# Mutating a minibinder against a SpoIIAA-like protein

The target is a SpoIIAA-like protein from Sphaerotilaceae. Its site spans loops and helices, mixing hydrophobic and charged side chains. Every structure and binding outcome here comes from computation rather than experiment.

Target sequence: MNIRQTSKRSSTAFASGIFRPHGQVDIWTEGTIVRLEACGPFNREGVLAMGLAMRDLFAGAPVGPRFADILEMHQSLLASPDALEAFTGFLKTMSEAKTAPVAVAFVAAPEVEGRSLMLPIFARIYAEHGREFAAFETLAEAEAWVRARLGSA

Starting binder: MKRRRVRIGKHRLRIEVDDHHRVSLSVGRGGRLFVRSAENPADPSSAPKLTEAELREAYEAFLEVWEEARR

A model of the two together, with the target as the first chain:
């Protein structure tokens, strides 16, 4: 099956200013799924750079009104409290731009640092900002879950 | 500026929150878990590894200091 993809954006290409970003996020699309590969831990500047990369991707290749996110988390899920604050700002910005997904899936293997600590925190943030959220250990599980959400339309 | 030093297991942690210049959680003298600073890029791979329980305790302390700084 041929799935339309966009060119990858990396958060490292959108870092600016005097504070160094921590973490890297690569972003692309596969049909109605926005794929992210994220290598933590994350500071505030890393989240801001990710937000700029996402906006650039959507400006170049809108995904349509109904899509889902899959985030593959590598190395660490740790994010500082001010990074989490920047992340809530990102979620609000995407909602205001009418580019919020119908579902968000994290993929995090058991060995990812801070997995058990951070997943409940992200789940609360997503729920508070109107996103349906689930976390899985494998990409295959996440893909099945988001496709069920997308197909239920 | 809010600061706290805590001992978690065998590790000494330092938490610093200054909305203008620094938000950091440091372990020992050389390890930094998070840094927002103009002068001090951090390499997270150089920080000592904490157990899951130590990470939870450290992060809870970090959140407390962060919330205190926001009052």
């Amino acid at each position: 099956m041929n799935i339309r993809q966009t060119s990858k954006r990396s958060s490292t290409a959108f870092a600016s200013g005097i504070f160094r970003p921590h973490g890297q996020v690569d972003i692309w699309t596969e049909g109605t799924i926005v794929r992210l590969e994220a290598c933590g831990p994350f500071n505030r500047e890393g989240v801001l750079a990710m937000g700029l990369a996402m906006r650039d991707l959507f400006a170049g290749a809108p995904v349509g009104p109904r899509f889902a996110d899959i985030l593959e988390m590598h190395q660490s899920l740790l994010a500082s409290p001010d990074a989490l604050e920047a992340f809530t700002g990102f979620l609000k910005t995407m909602s205001e731009a009418k580019t919020a997904p119908v579902a968000v899936a994290f993929v995090a293997a058991p060995e990812v640092e801070g997995r058990s600590l951070m997943l409940p925190i992200f789940a609360r943030i997503y729920a508070e900002h109107g996103r349906e959220f689930a976390a899985f250990e494998t990409l295959a599980e996440a893909e099945a879950w988001v496709r069920a959400r997308l197909g239920s339309a | 500026m809010k600061r706290r030093r805590v001992r978690i297991g065998k590790h000494r942690l330092r938490i610093e929150v200054d909305d203008h210049h620094r938000v950091s959680l440091s372990v020992g003298r050389g390890g930094r878990l998070f840094v927002r600073s103009a002068e001090n890029p951090a390499d997270p791979s150089s920080a000592p590894k904490l157990t899951e329980a130590e990470l939870r305790e450290a992060y809870e302390a970090f959140l407390e200091v962060w919330e205190e700084a926001r009052r």

Mutations always refer to the binder. Each variant is built on the running best, initially the starting binder, and compared with it.

## V23I, R36F and L63Q

Q: Binder Val23 and Leu63 touch target Asp82 and Pro81, respectively. In a binder loop, Arg36 meets target Phe19 and forms a salt bridge with target Glu45. Does this variant still hold on as well?

A: No, it is predicted to hold less well. Binder Phe36 moves to target Asn43 and Ser80, and binder Gln63 only grazes target Pro81. Losing the salt bridge and some hydrophobic contact may both matter.

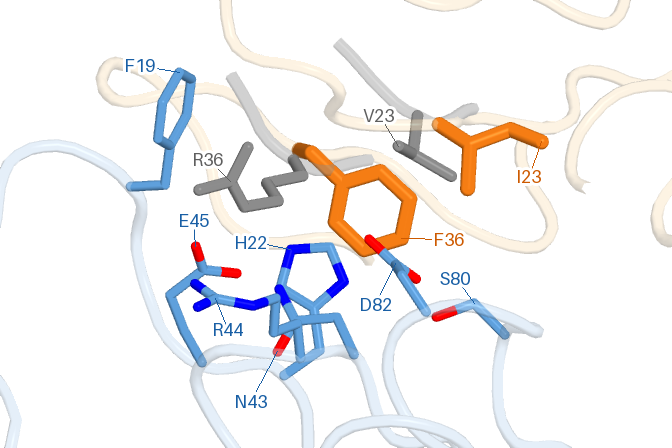
R36F and V23I near target Phe19, Glu45 and Asp82, with old side chains gray, new ones orange and target residues blue. Each close-up shows one of several predicted models, with close polar atoms joined by dashes; only those that persist from model to model count as bonds in the text.

## R36M, P44N and W66F

Q: Binder Arg36 pairs with target Glu45, loop residue Pro44 touches target Pro41, and helical Trp66 covers target Pro81 and Asp82. After these mutations, does the binder attach better?

A: No, it attaches less well in the model. Binder Phe66 adds target Glu85, but Met36 cannot form the salt bridge and Asn44 makes no lasting contact. Those losses probably outweigh the gain.

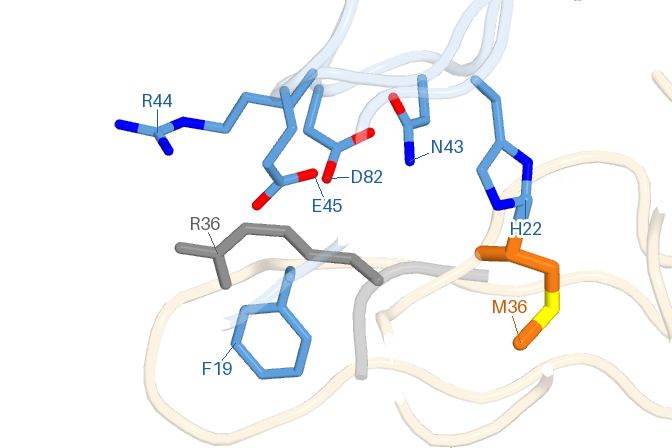
R36M near target Asn43, Arg44 and Glu45.

## F34P, R36F and A42P

Q: On a binder strand, Phe34 lies against target Leu78, Ala79 and Ser80. In the following loop, Arg36 pairs with target Glu45 and Ala42 grazes target His22. Is the effect on affinity positive, negative or null?

A: Strongly negative, by prediction. The binder shifts, Pro34 loses steady contact and the salt bridge disappears. Proline lacks both an aromatic ring and a backbone NH, so it may spoil the packing and the strand together.

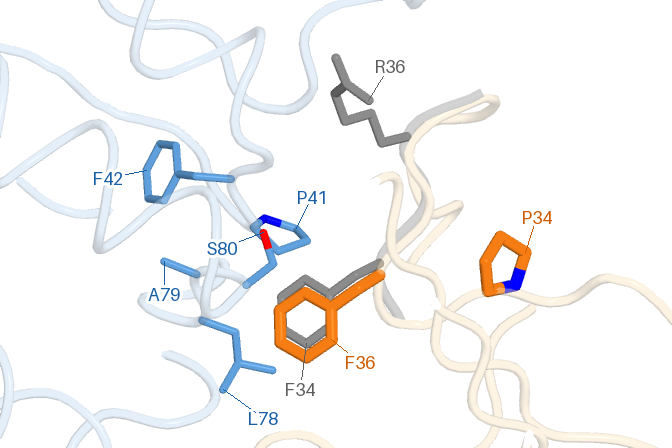
Overlay of R36F and F34P near target Pro41, Leu78 and Ser80.

## A38P, A42P and F62V

Q: In the binder loop, Ala38 touches target Ile18 and Ala42 grazes target His22. Helical Phe62 meets target Ser80 and Pro81. Does this variant hold on as well as before?

A: Yes, and it is predicted to hold even better. Binder Pro38 rests on target Phe19 and makes a backbone hydrogen bond to target Arg20. Binder Pro42 settles against target His22, while Val62 retains target Pro81. The prolines may steady the loop, though no mutation is tested alone. All three enter the running best.

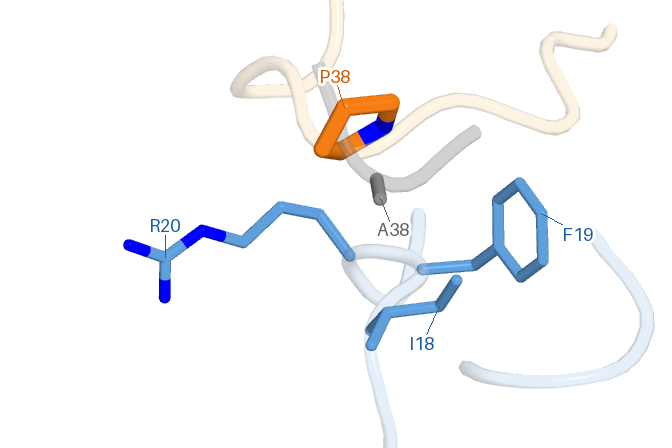
Overlay of A38P near target Ile18, Phe19 and Arg20.

## H21Y, V23I and R36F

Q: On a binder strand, His21 grazes target Asp82, while Val23 touches target Ser80 through Asp82, with a backbone hydrogen bond to the last. Binder Arg36 now rests on target Phe19. Could you say whether this variant attaches better?

A: No, it is expected to attach less well. Binder Ile23 keeps only target Pro81, Phe36 leaves target Phe19, and Phe34 loses target Ala79 and Ser80. The replacements may disturb how the strands sit.

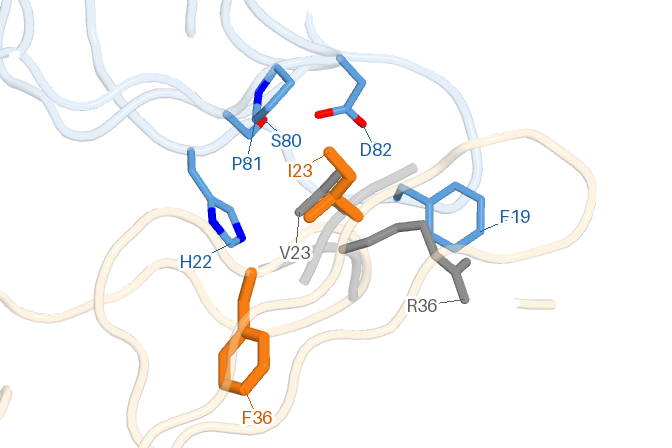
V23I and R36F near target Phe19, Pro81 and Asp82.

## V35L, N40E and Y59F

Q: In the binder loop, Val35 makes backbone hydrogen bonds to target His22 and Asn43, and Asn40 grazes target Arg20. Helical Tyr59 hydrogen-bonds to the backbone of target Ala79 and touches target Pro81, Leu117, Met118 and Ile121. Is the effect on affinity positive, negative or null?

A: Positive, as computed. Binder Phe59 gives up the hydrogen bond but nestles among target Leu84, Leu117, Met118 and Ile121, a hydrophobic patch that plausibly suits a ring without a hydroxyl. Binder Glu40 leans on target Arg20, and Leu35 keeps the bond to target His22. The credit cannot be divided, and all three join the running best.

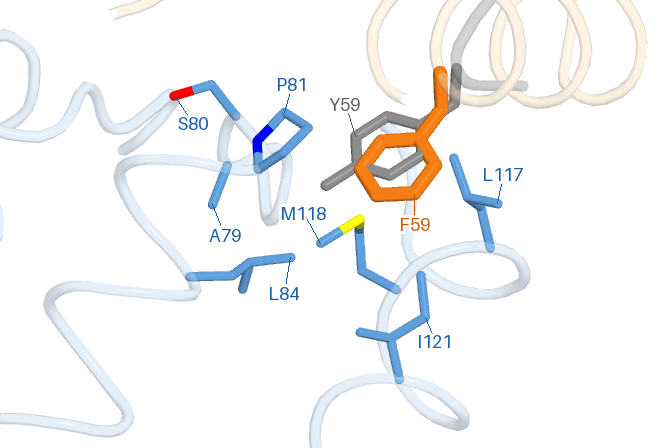
Y59F near target Ala79, Leu84, Leu117, Met118 and Ile121.

## V23I, V62M and L63Q

Q: Binder Val23 touches target Ser80 and Asp82, while helical Val62 and Leu63 both meet target Pro81. Does this variant keep as good a hold?

A: No, its predicted hold is weaker. Binder Ile23 trades target Ser80 for target Pro81, which both helix positions still touch. Such modest contact changes leave the result unexplained.

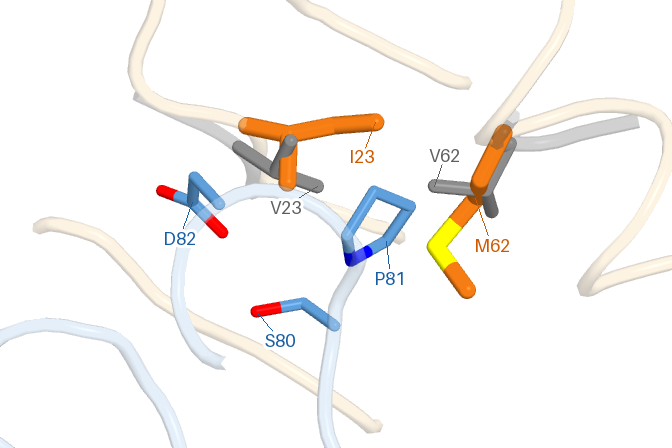
V23I and V62M near target Ser80, Pro81 and Asp82.

## V23I, R36F and L63Q in another background

Q: Binder Val23 now meets target Ser80 and Asp82, Arg36 meets target Phe19, and Leu63 meets target Pro81. Do these mutations make the binder attach better here?

A: No, modelled attachment again weakens. Binder Ile23 loses target Ser80 and the backbone hydrogen bond, and Phe36 only brushes target Phe19. Arg36 has no salt bridge to lose here, so that explanation cannot cover both backgrounds.

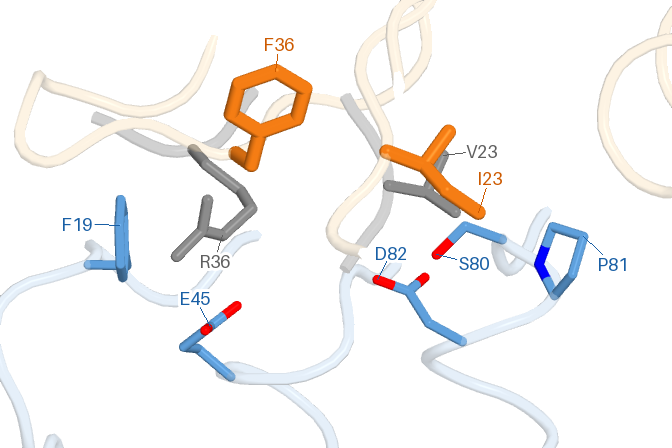
V23I and R36F near target Phe19, Ser80 and Asp82.

## S37L, R56N and L63I

Q: Binder loop residue Ser37 bonds backbone to backbone with target Arg20. On the helix, Arg56 touches target Leu117 and Leu63 touches target Pro81. Is the effect on affinity positive, negative or null?

A: Negative, in the prediction. Binder Leu37 reaches target Phe19 but loses the backbone bond, the shorter Asn56 scarcely reaches target Leu117, and Phe59 loses target Leu84. Both loop and helix seem less well seated.

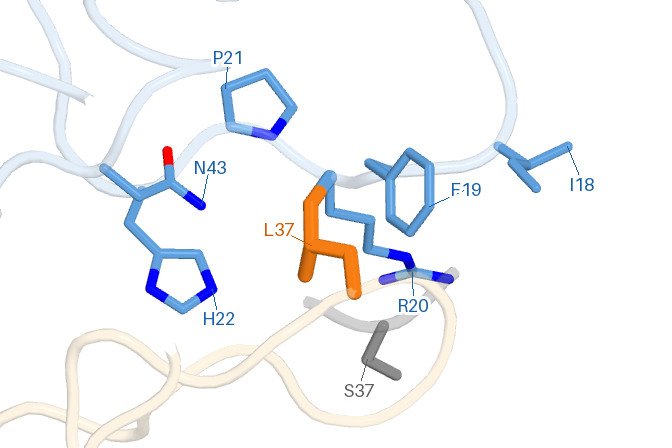
S37L near target Phe19, Arg20 and His22.

## P41D, P44I and L55P

Q: In the binder loop, Pro41 touches target His22, and Pro44 touches the target's own Pro41. Helical Leu55 skims target Leu78, Glu113, Gly114 and Leu117. Does this variant still hold on as well?

A: No, it is predicted to hold far less well. No reliable placement emerges, so new contacts cannot be read. A proline may break the helix, while removing the loop prolines may add unwanted flexibility.

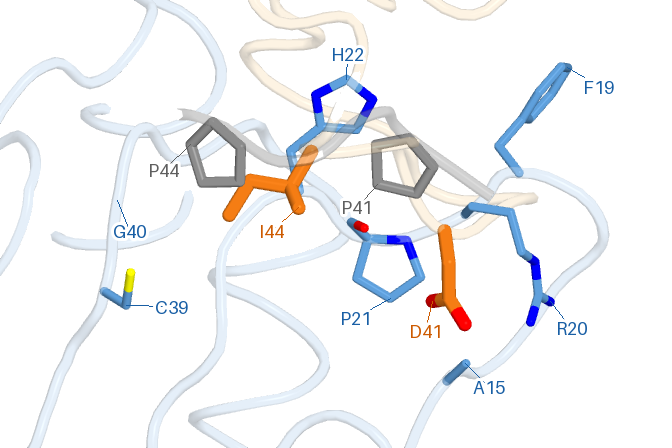
Overlay of P41D and P44I near target Arg20, His22 and Gly40.

## E52I, F59D and L63V

Q: Along the binder helix, Glu52 hydrogen-bonds to target Ser116, Phe59 occupies the hydrophobic patch, and Leu63 touches target Pro81. Would you say this variant attaches better?

A: No, computed attachment is much poorer, and the binder's position is uncertain. Aspartate at position 59 is a likely cause, since burying a charge among hydrocarbon groups is costly, but the other mutations may contribute.

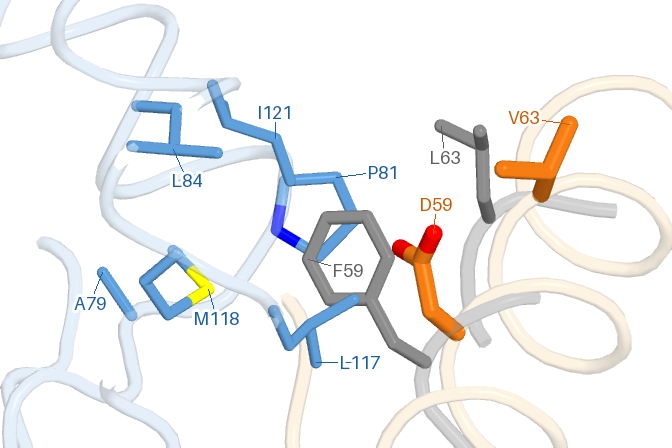
Overlay of F59D and L63V near target Pro81, Leu84 and Met118.

## P41I, W66R and R70K

Q: Binder Pro41 meets target His22. On the helix, Trp66 covers target Pro81, Asp82 and Glu85, and Arg70 forms a salt bridge with that glutamate. Is the effect on affinity positive, negative or null?

A: Negative, by a large predicted margin. Binder Arg66 takes over the salt bridge, but Lys70 disengages, Ile41 hardly reaches target His22, and the binder shifts, costing Val23 its packing. The new charge pair apparently cannot offset these losses.

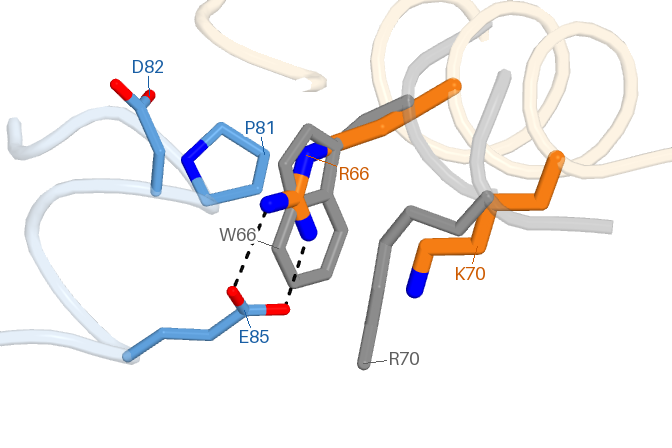
W66R and R70K near target Pro81, Asp82 and Glu85.

## V23I, S45Q and L63F

Q: Binder Val23 touches target Ser80 and Asp82, Leu63 touches target Pro81, and loop residue Ser45 has no regular partner. Does this variant hold the target as well as before?

A: No, its modelled hold is weaker. Binder Gln45 stays free and Phe63 keeps its partner, while Ile23 again swaps target Ser80 for target Pro81. Isoleucine may fit poorly here, though it is never tested alone.

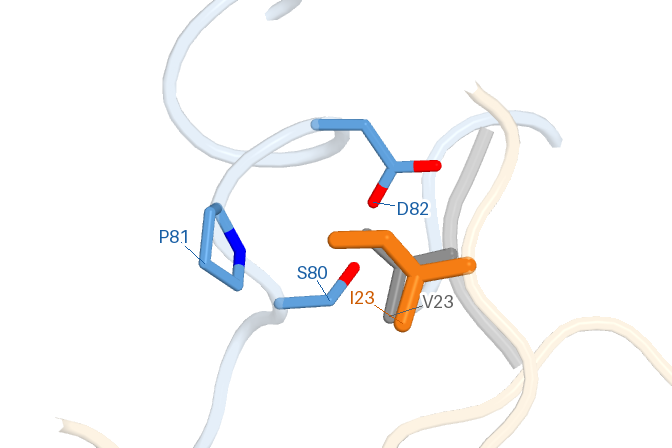
V23I near target Ser80, Pro81 and Asp82.

## F34P, P38V and F59Y

Q: Binder Phe34 now spans target Pro41 through Asn43 and Leu78 through Ser80. Binder Pro38 skims target Ile18 through Arg20, and Phe59 sits in the hydrophobic patch. Does the binder attach better after these mutations?

A: No, it is expected to attach far less well. Binder Pro34 keeps only target Pro41. Val38 meets target Phe19, and Tyr59 regains its bond to target Ala79 but loses target Leu84. Since earlier designs accommodate tyrosine, F34P is the likeliest cause.

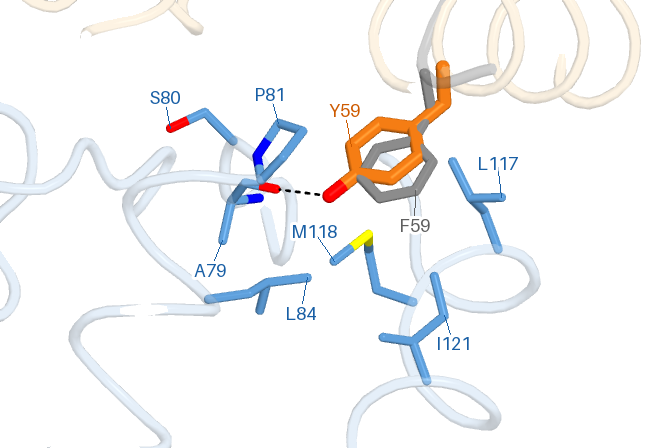
F59Y near target Ala79, Pro81 and Leu84.

## E39F, E40N and F59Q

Q: In the binder loop, Glu39 brushes target Arg20 and Glu40 rests against it. Binder Phe59 meets target Leu84, Leu117, Met118 and Ile121. Is the effect on affinity positive, negative or null?

A: Sharply negative, as predicted, with no dependable bound arrangement. Glutamine is uncharged but polar, so it probably suits the hydrophobic patch poorly. Removing the negative charges near target Arg20 may also hurt.

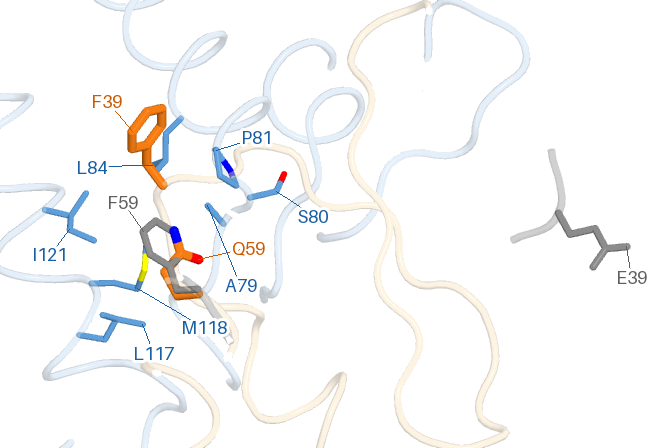
Overlay of E39F and F59Q, with target Leu84, Leu117 and Met118.

## H21N, R22M and R36K

Q: Binder His21 grazes target Asp82, its strand neighbour Arg22 lies near the similarly charged target Arg44, and binder Arg36 touches target Phe19. Does this variant still hold on as well?

A: No, it is computed to hold less well. Binder Met22 removes the like-charge pairing but makes only glancing contacts, and Lys36 retains target Phe19. Binder Leu35 even gains contacts, so the interface offers no clear explanation.

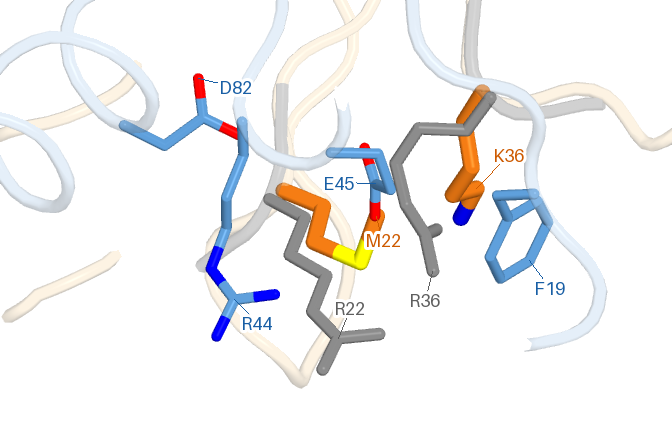
R22M and R36K near target Phe19, Arg44 and Glu45.

## What this target wants from a binder

The best design overall carries A38P, A42P and F62V together with V35L, N40E and Y59F. It is predicted to bind better than the start, with a confidently modelled interface.

Final binder: MKRRRVRIGKHRLRIEVDDHHRVSLSVGRGGRLFLRSPEEPPDPSSAPKLTEAELREAFEAVLEVWEEARR

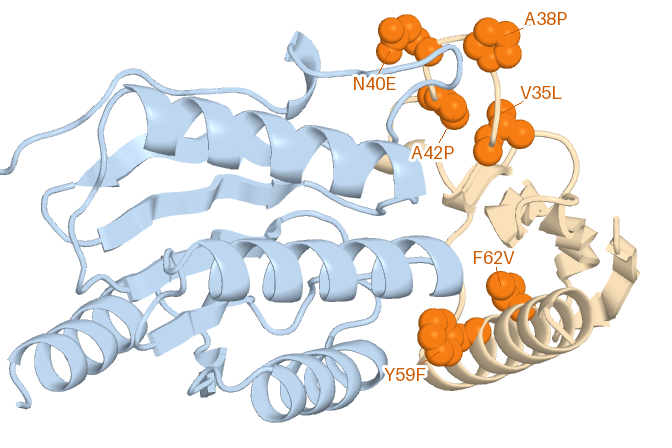
The final complex, with the target pale blue, the binder pale orange and mutated side chains as orange spheres.

The predictions favor aromatic anchors on the binder: Phe34 against the target loops around Phe42 and Ala79, and Phe59 against target Leu84, Leu117, Met118 and Ile121. Hydrophobic binder residues Val62, Leu63 and Trp66 surround target Pro81, with compact Val23 nearby. Further out, Arg70 supplies a positive charge for target Glu85, Glu52 hydrogen-bonds to target Ser116, and the long Arg56 reaches target Leu117.

They also favor a proline-rich binder loop, with backbone hydrogen bonds from positions 35 and 37 to target His22 and Arg20, and with binder Arg36 on target Phe19.

Because the mutations come in groups, the cautions are inferences. The predictions disfavor proline at binder positions 34 and 55, aspartate or glutamine at 59, isoleucine at 23, and giving up established packing for a new salt bridge.